# Editing a nanobody against a four-helix bundle

An arginine stood out from the first helix of the target, its long, positively charged side chain flanked by a small alanine one turn away on either side. The site around it also took in a second helix and the nearby loops. The target was a four-helix bundle protein from an unclassified Bacteroidota bacterium, possibly one domain of a longer chain, and the binder was a nanobody of 126 residues.

Target sequence: MSELRPRTKRFAVAIFRFCDALPEGPSVRVIRRQLMRSASSIGANYRAACHARSRAEFLSKMSVAEEEADETEYWLELLDELDHAPEVPLSKLRDEAHQITSMIIASIKTARKEQ

Starting nanobody sequence: QVQLQESGGGLVAAGGSLRLSCAASGNSISNYAIGWYRQAPGKERELVASIFGARLINYADSVKGRFTISRDNAKNTVYLAMASLKPEDTAVYYCAAEDGVGFLYYGGGEELYQYWGQGTQVTVSS

In silico complex, binder last:
């Protein structure tokens, strides 16, 4: 739980820096905007889950974080297909997004079992 | 991995111009954040300019408006065009590369650069 809070924040910052390095263009502009929104939302919803007053509220916030993490993976995949980004940093961000998604899913499973 | 080779240094009168080249081999320059560093005698090495991706370019305040960094992916080369040179620009100039991961997570820094050229001397006479 506590390890993922600083990790999702660092990820959002890395995504913002990455997006600042991307070229201009209509397709890149759309993806950049969506990527910045979805990536930063992961950590925001995870933080809200850490302050949840009930198990139902926790699961609700974690479910949103999961959706945002999956959406972030999607936007990074589109950048890869369009070949508009430096390959190594893109690959590292995709791997980190996938790991964050997996950790969120595991946390949700654990919370459901602790009834 | 990437190998870097600087060229274009030399002796130039104050007010003159030089263009340094950093030719890369072993990998595409487009996969790296590239920095130009310089070290004057008795001084610490300092960042002069950097380029990452399509739009992320930074300059030291001391060279802003006089130096221009650029990249030519077809020639696998990064350039530093230096104009209005001053005696205080005298230094060994180094080209350095890092894979961009360090920049993403730490915001930059000399310690993040993995690959370095051997340096080229620039001497500006008064």
């Amino acid at each position: 739980m506590s390890e993922l809070r600083p990790r999702t924040k660092r990820f959002a910052v890395a995504i913002f820096r990455f997006c600042d390095a991307l070229p201009e263009g209509p397709s890149v502009r759309v993806i950049r905007r969506q990527l910045m929104r979805s990536a930063s939302s992961i950590g925001a919803n995870y933080r809200a889950a850490c302050h949840a007053r009930s198990r139902a509220e926790f699961l609700s916030k974690m479910s949103v974080a999961e959706e945002e993490a999956d959406e972030t993976e999607y936007w990074l995949e589109l950048l890869d297909e369009l070949d508009h980004a430096p390959e190594v940093p893109l690959s590292k961000l995709r791997d980190e997004a996938h790991q964050i998604t997996s950790m969120i899913i595991a946390s949700i499973k654990t919370a459901r079992k602790e009834q | 991995q990437v190998q870097l080779q600087e060229s274009g240094g030399g002796l130039v009168a104050a007010g003159g111009s030089l263009r340094l080249s950093c030719a890369a081999s072993g990998n595409s320059i487009s996969n790296y954040a590239i920095g130009w560093y310089r070290q004057a005698p008795g001084k610490e090495r300092e960042l002069v300019a950097s380029i990452f991706g399509a739009r992320l370019i930074n300059y030291a305040d001391s060279v802003k408006g006089r130096f221009t960094i650029s990249r030519d992916n077809a020639k696998n080369t990064v350039y530093l065009a230096m104009a209005s040179l001053k005696p205080e620009d005298t230094a060994v100039y180094y080209c350095a590369a890092e894979d961009g991961v360090g920049f993403l997570y730490y915001g930059g820094g000399e310690e993040l650069y993995q690959y370095w050229g051997q340096g080229t001397q620039v001497t500006v006479s008064s």

Nothing here was measured: every structure was computed, and every effect on binding was a prediction drawn from the modelled interface. Residues were numbered sequentially along each chain, without an antibody numbering scheme. Each design was compared with the parent sequence, meaning the best one found up to that point.

## 1. Arg55Met and Asp99Leu

With Arg55Met in CDR2 and Asp99Leu in CDR3, the first design was expected to be a far weaker binder, and it could not be placed reliably on the target. Arg55 had formed a salt bridge with the target's Glu24 and a hydrogen bond to the backbone of Leu22, although it also lay near the like charge of Arg32. Asp99 had rested against the target's Val88.

Methionine could supply neither of the arginine's polar links, which may have mattered, but the loss could not be assigned to one edit. The starting sequence remained the parent.

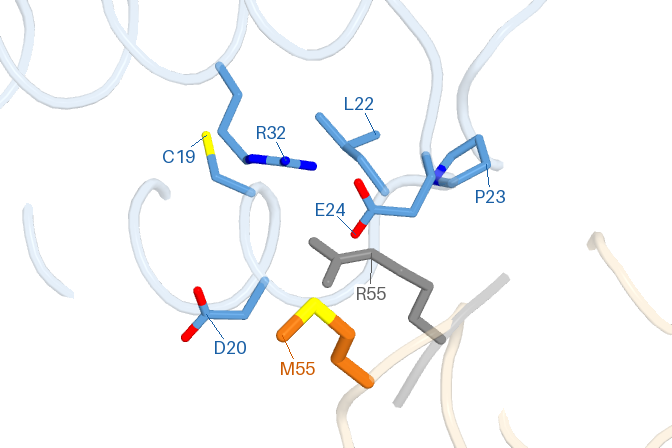
Arg55Met near the target's Leu22, Glu24 and Arg32, with the old side chain in gray, the new one in orange and target residues in blue. Only one of the repeated predictions is pictured each time, with dashes for its possible hydrogen bonds; some don't hold up in repeat predictions, and the text doesn't count them.

## 2. Gln114Lys

Gln114Lys, late in CDR3, was expected to bind about as well as the parent sequence. Neither glutamine nor lysine kept up any contact with the target, so the added positive charge apparently had nothing to act on. The edit was not kept.

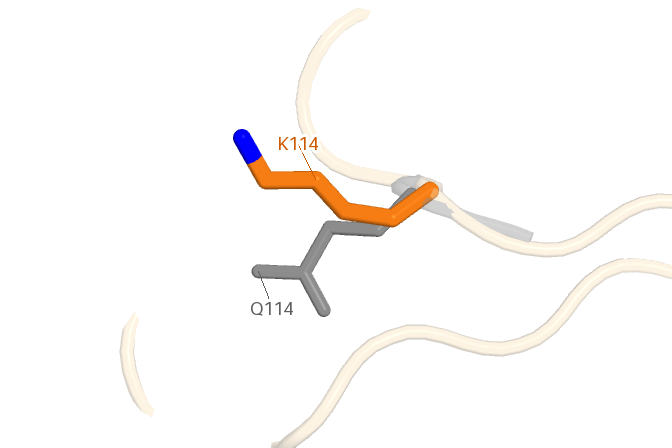
Gln114Lys, with no target residue near enough to be drawn.

## 3. Tyr105Phe

Tyr105Phe in CDR3 gave what was expected to be a stronger binder. The tyrosine had touched only the target's Ala14, whereas phenylalanine also reached Arg10, Leu93 and Glu96, spanning both helices. A hydroxyl is costly to bury without a hydrogen-bond partner, and removing it probably let the ring settle further into this patch.

Elsewhere, the binder's Asn31 met Val88 and its Asp99 gained a salt bridge with Lys92, while Phe52 lost touch with Pro86 and Leu104 with Pro89. This design became the parent sequence.

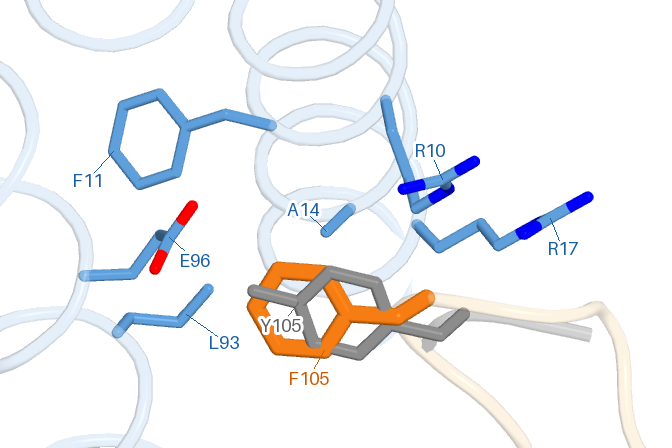
Tyr105Phe among the target's Arg10, Ala14, Leu93 and Glu96.

## 4. Ser30Arg

After Ser30Arg in CDR1, predicted binding was essentially unchanged. Serine had only grazed the target's Pro86. The longer arginine formed a salt bridge with Asp83 and a hydrogen bond to the backbone of Ala85, but the bridge from the binder's Asp99 to Lys92 disappeared.

Gains and losses may have cancelled, or the new links may have been worth little on an exposed loop, where water competes for them. The parent sequence stayed as it was.

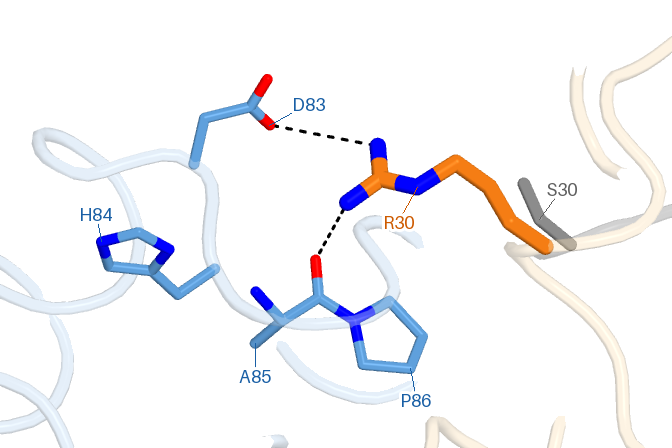
Ser30Arg beside the target's Asp83, Ala85 and Pro86.

## 5. Leu56Val

A stronger binder was expected from Leu56Val in CDR2. Both side chains lay against the target's Asp20 and Ala21, so the contacts did not explain the gain. Valine is shorter and less flexible, and it may have covered the same spot with less strain. It joined Phe105 in the parent sequence.

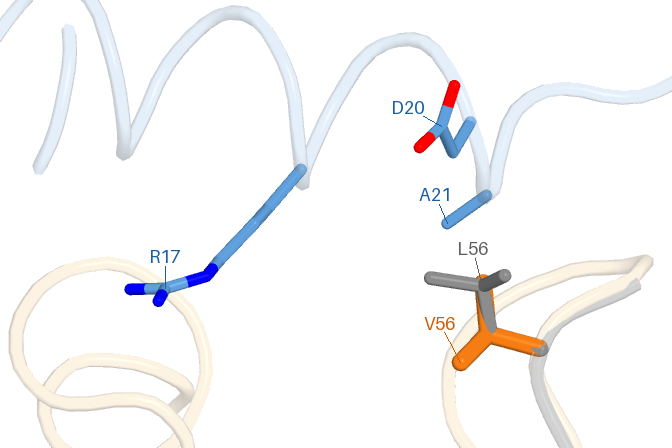
Leu56Val next to the target's Arg17, Asp20 and Ala21.

## 6. Ala54Arg and Leu104Pro

The design carrying Ala54Arg in CDR2 and Leu104Pro in CDR3 was expected to be a much weaker binder, with no dependable binding position. Ala54 had sat against the target's Pro23 and made a backbone-to-backbone hydrogen bond with Ala21. Leu104 had nestled among Ala14, Arg17, Phe18 and Leu93, with a hydrogen bond from its backbone to Arg17.

Arginine may have been too bulky for so close an approach, while proline would have both shortened the hydrophobic reach and constrained the loop. Either could have been responsible, and both were dropped.

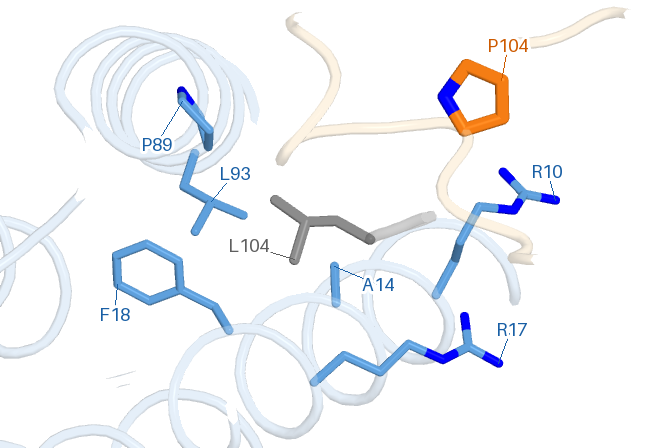
Leu104Pro laid onto the parent's pose, near the target's Ala14, Arg17, Phe18 and Leu93.

## 7. Phe105Tyr

Phe105Tyr restored the original residue, now alongside Val56, and the result was expected to be a far weaker binder. Tyrosine kept the target's Arg10 and Ala14 but lost Leu93 and Glu96. The binder's Asp99 also traded its salt bridge with Lys92 for contact with Val88.

This reversal supported the inference that the hydroxyl kept the ring from reaching the second helix. Phe105 stayed.

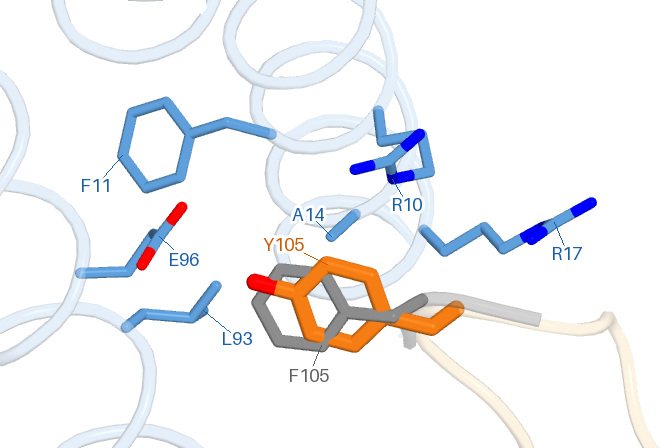
Phe105Tyr with the target's Arg10, Ala14, Leu93 and Glu96.

## 8. Leu104Asp and Tyr106Trp

Two CDR3 edits, Leu104Asp and Tyr106Trp, made for what was expected to be a much weaker binder, and the modelled complex was too uncertain to interpret. In the parent sequence, Leu104 had occupied the largely hydrophobic patch around the target's Ala14, Phe18 and Leu93, while Tyr106 had merely brushed Arg10 and Arg17.

Burying a charged aspartate there would be costly, even with Arg17 nearby. Still, Leu104 was never changed alone, and the larger tryptophan may have contributed. Neither edit was carried forward.

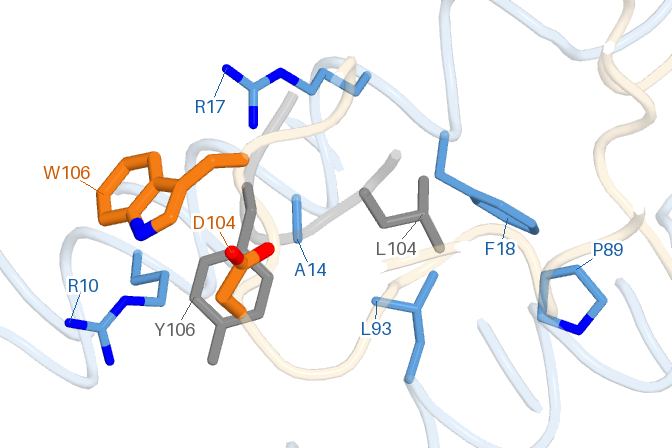
Leu104Asp and Tyr106Trp laid onto the parent's pose, by the target's Arg10, Ala14, Arg17, Phe18 and Leu93.

## 9. Phe52Glu

Phe52Glu in CDR2 was expected to be a far weaker binder, and no trustworthy arrangement of the complex emerged. The phenylalanine ring had lain against the target's Ala21 and Pro89. Their nonpolar side chains offer nothing to a carboxylate, so glutamate probably lost the ring's coverage and added an unpaired charge. The edit was rejected.

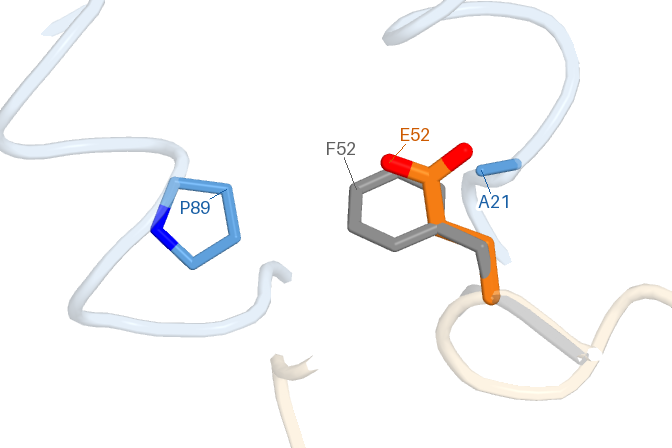
Phe52Glu laid onto the parent's pose, facing the target's Ala21 and Pro89.

## 10. Phe52Leu

Phe52Leu, at the same position, was also expected to be a much weaker binder. Leucine kept the target's Ala21 but no longer reached Pro89. The change spread to CDR3, where Phe105 lost Arg10 and Glu96, Asp99 moved from Lys92 to Val88, and Phe103 gained a backbone hydrogen bond to Arg17.

Hydrophobicity alone did not seem sufficient here. The broad, flat ring may have helped to seat the neighbouring loop as well, and Phe52 was retained.

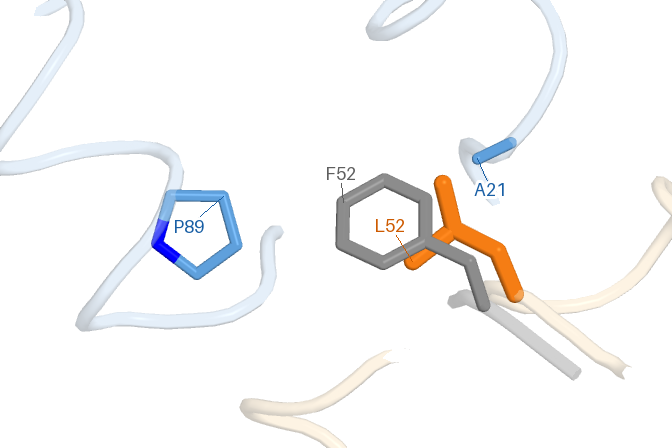
Phe52Leu opposite the target's Ala21 and Pro89.

## 11. Ser30Arg and Glu98Leu

Pairing Ser30Arg in CDR1 with Glu98Leu in CDR3 produced a design expected to be a stronger binder. Where serine had just skimmed the target's Pro86, arginine lay against it, hydrogen-bonded to the Ala85 backbone and formed a salt bridge with Glu87. The binder's Asn31 gained hydrogen bonds to Glu87 and the Val88 backbone, plus contact with Pro89. Phe52 lost Pro89, and Asp99 lost its bridge to Lys92.

Position 98 had no lasting contact with the target before or after. Since Ser30Arg alone had made no difference in an earlier parent, Leu98 may have helped indirectly, perhaps by adjusting how the loops sat, but it was never tested alone. Both edits entered the parent sequence.

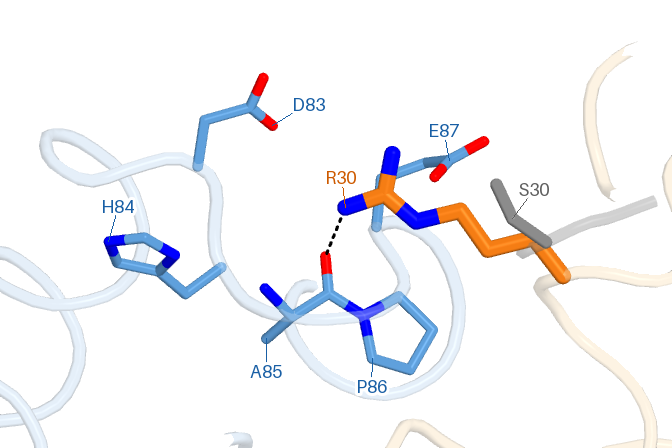
Ser30Arg alongside the target's Ala85, Pro86 and Glu87.

## 12. Arg30Asn

Arg30Asn was expected to be neither a stronger nor a weaker binder. Asparagine stayed against the target's Pro86 but gave up the links to Ala85 and Glu87, and the binder's Asn31 lost a hydrogen bond to Glu87.

As in design 4, a salt bridge from position 30 seemed to count for little. With no predicted gain from the edit, Arg30 remained.

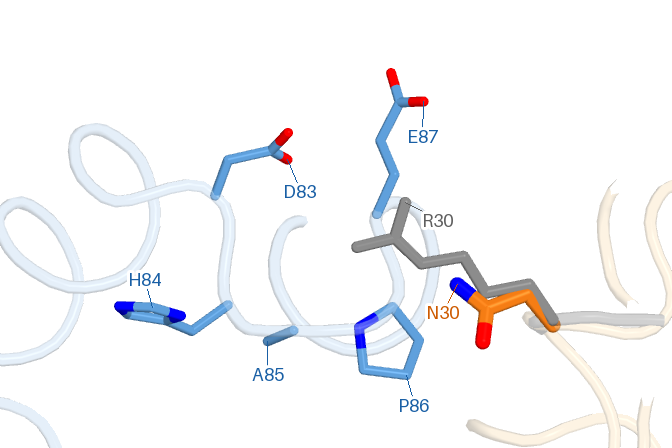
Arg30Asn by the target's Ala85, Pro86 and Glu87.

## 13. Phe105Val

A weaker binder was expected from Phe105Val. The ring's contacts with the target's Arg10, Ala14 and Leu93 vanished, and position 105 was left with a backbone hydrogen bond to Arg17. The binder's Tyr106 also came away from Arg10.

Valine was presumably too short to span the helices. Together with the tyrosine results, this suggested a need for a side chain both large and nonpolar, and Phe105 was kept.

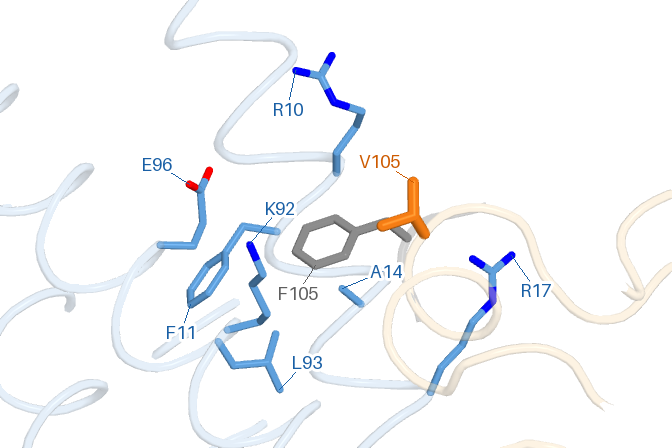
Phe105Val amid the target's Arg10, Ala14, Arg17 and Leu93.

## 14. Val101His

With Val101His in CDR3, the nanobody was expected to be a weaker binder. Both residues touched the target's Lys92, and the losses appeared elsewhere: a hydrogen bond from Asn31 to Glu87, and the contacts of Arg55 with Leu22 and Leu104 with Pro89.

The larger, more polar histidine may have suited the lysine's hydrocarbon stem less well and nudged the binder aside. The parent sequence kept valine.

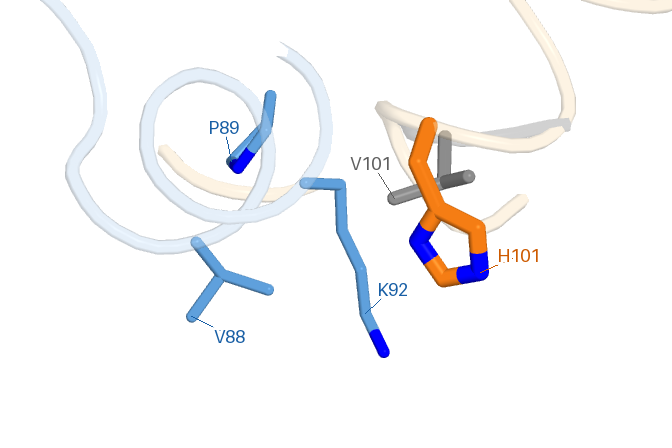
Val101His near the target's Val88, Pro89 and Lys92.

## 15. Asn31Leu

Asn31Leu in CDR1 was expected to be a weaker binder. Asparagine had hydrogen-bonded to the target's Glu87 and to the backbone at Glu87 and Val88, while resting against Val88 and Pro89. Leucine held no lasting contact, and the binder's Arg30 lost its links to Ala85 and Glu87.

The first turn of a helix exposes backbone groups that an amide can satisfy and a similarly sized hydrocarbon cannot, which probably explained the loss. The edit was discarded.

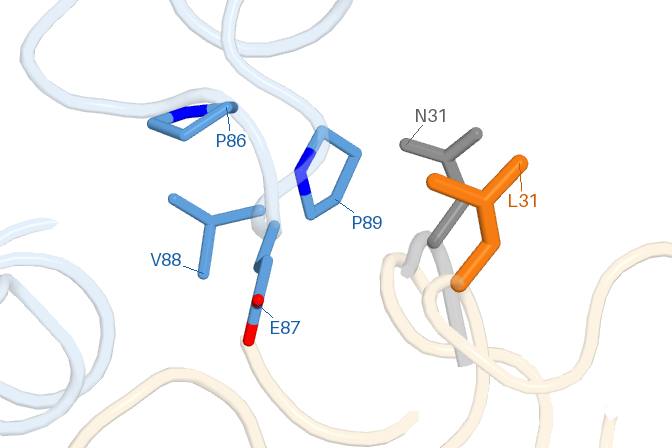
Asn31Leu at the target's Pro86, Glu87, Val88 and Pro89.

## What this target wanted from a binder

The best design was the eleventh, carrying Ser30Arg, Leu56Val, Glu98Leu and Tyr105Phe. It was expected to be a far stronger binder than the starting nanobody, and its interface was modelled with confidence.

Final sequence: QVQLQESGGGLVAAGGSLRLSCAASGNSIRNYAIGWYRQAPGKERELVASIFGARVINYADSVKGRFTISRDNAKNTVYLAMASLKPEDTAVYYCAALDGVGFLFYGGGEELYQYWGQGTQVTVSS

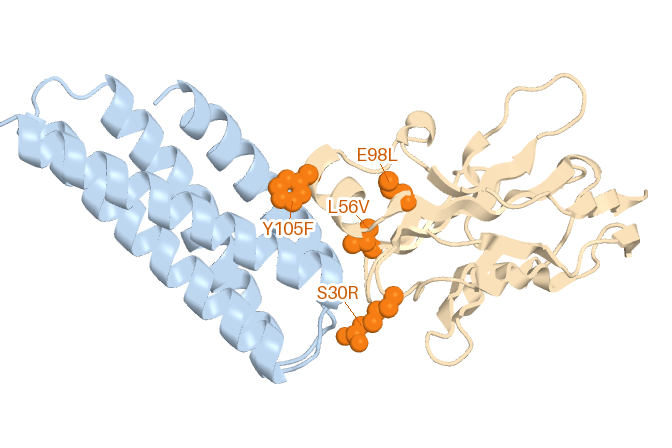
The final complex, with the target in pale blue, the binder in pale orange and the side chains that differ from the start as orange spheres.

The predictions favored nonpolar CDR3 side chains across the target's two helices. Phenylalanine at binder position 105, against Arg10, Ala14 and Leu93, outdid both tyrosine and valine. Leu104 beside it covered Ala14, Arg17, Phe18, Pro89 and Leu93, though its importance was inferred from its contacts and from paired edits. Against Lys92, valine was preferred to histidine at position 101.

Around the target's Ala21, the predictions favored an aromatic ring at binder position 52 and a compact valine at 56. Ala54 and Arg55 supplied a backbone hydrogen bond and a salt bridge to Glu24, but neither was tested separately. At the target's Glu87 and Val88, a hydrogen-bonding asparagine at position 31 was preferred to leucine. Position 30 was tolerant, and any benefit of Leu98 appeared indirect.

The predictions argued against putting charge on the nonpolar patches, shrinking either key phenylalanine or adding a hydroxyl at position 105. They also gave little reason to chase exposed salt bridges from position 30, which came and went without changing expected binding.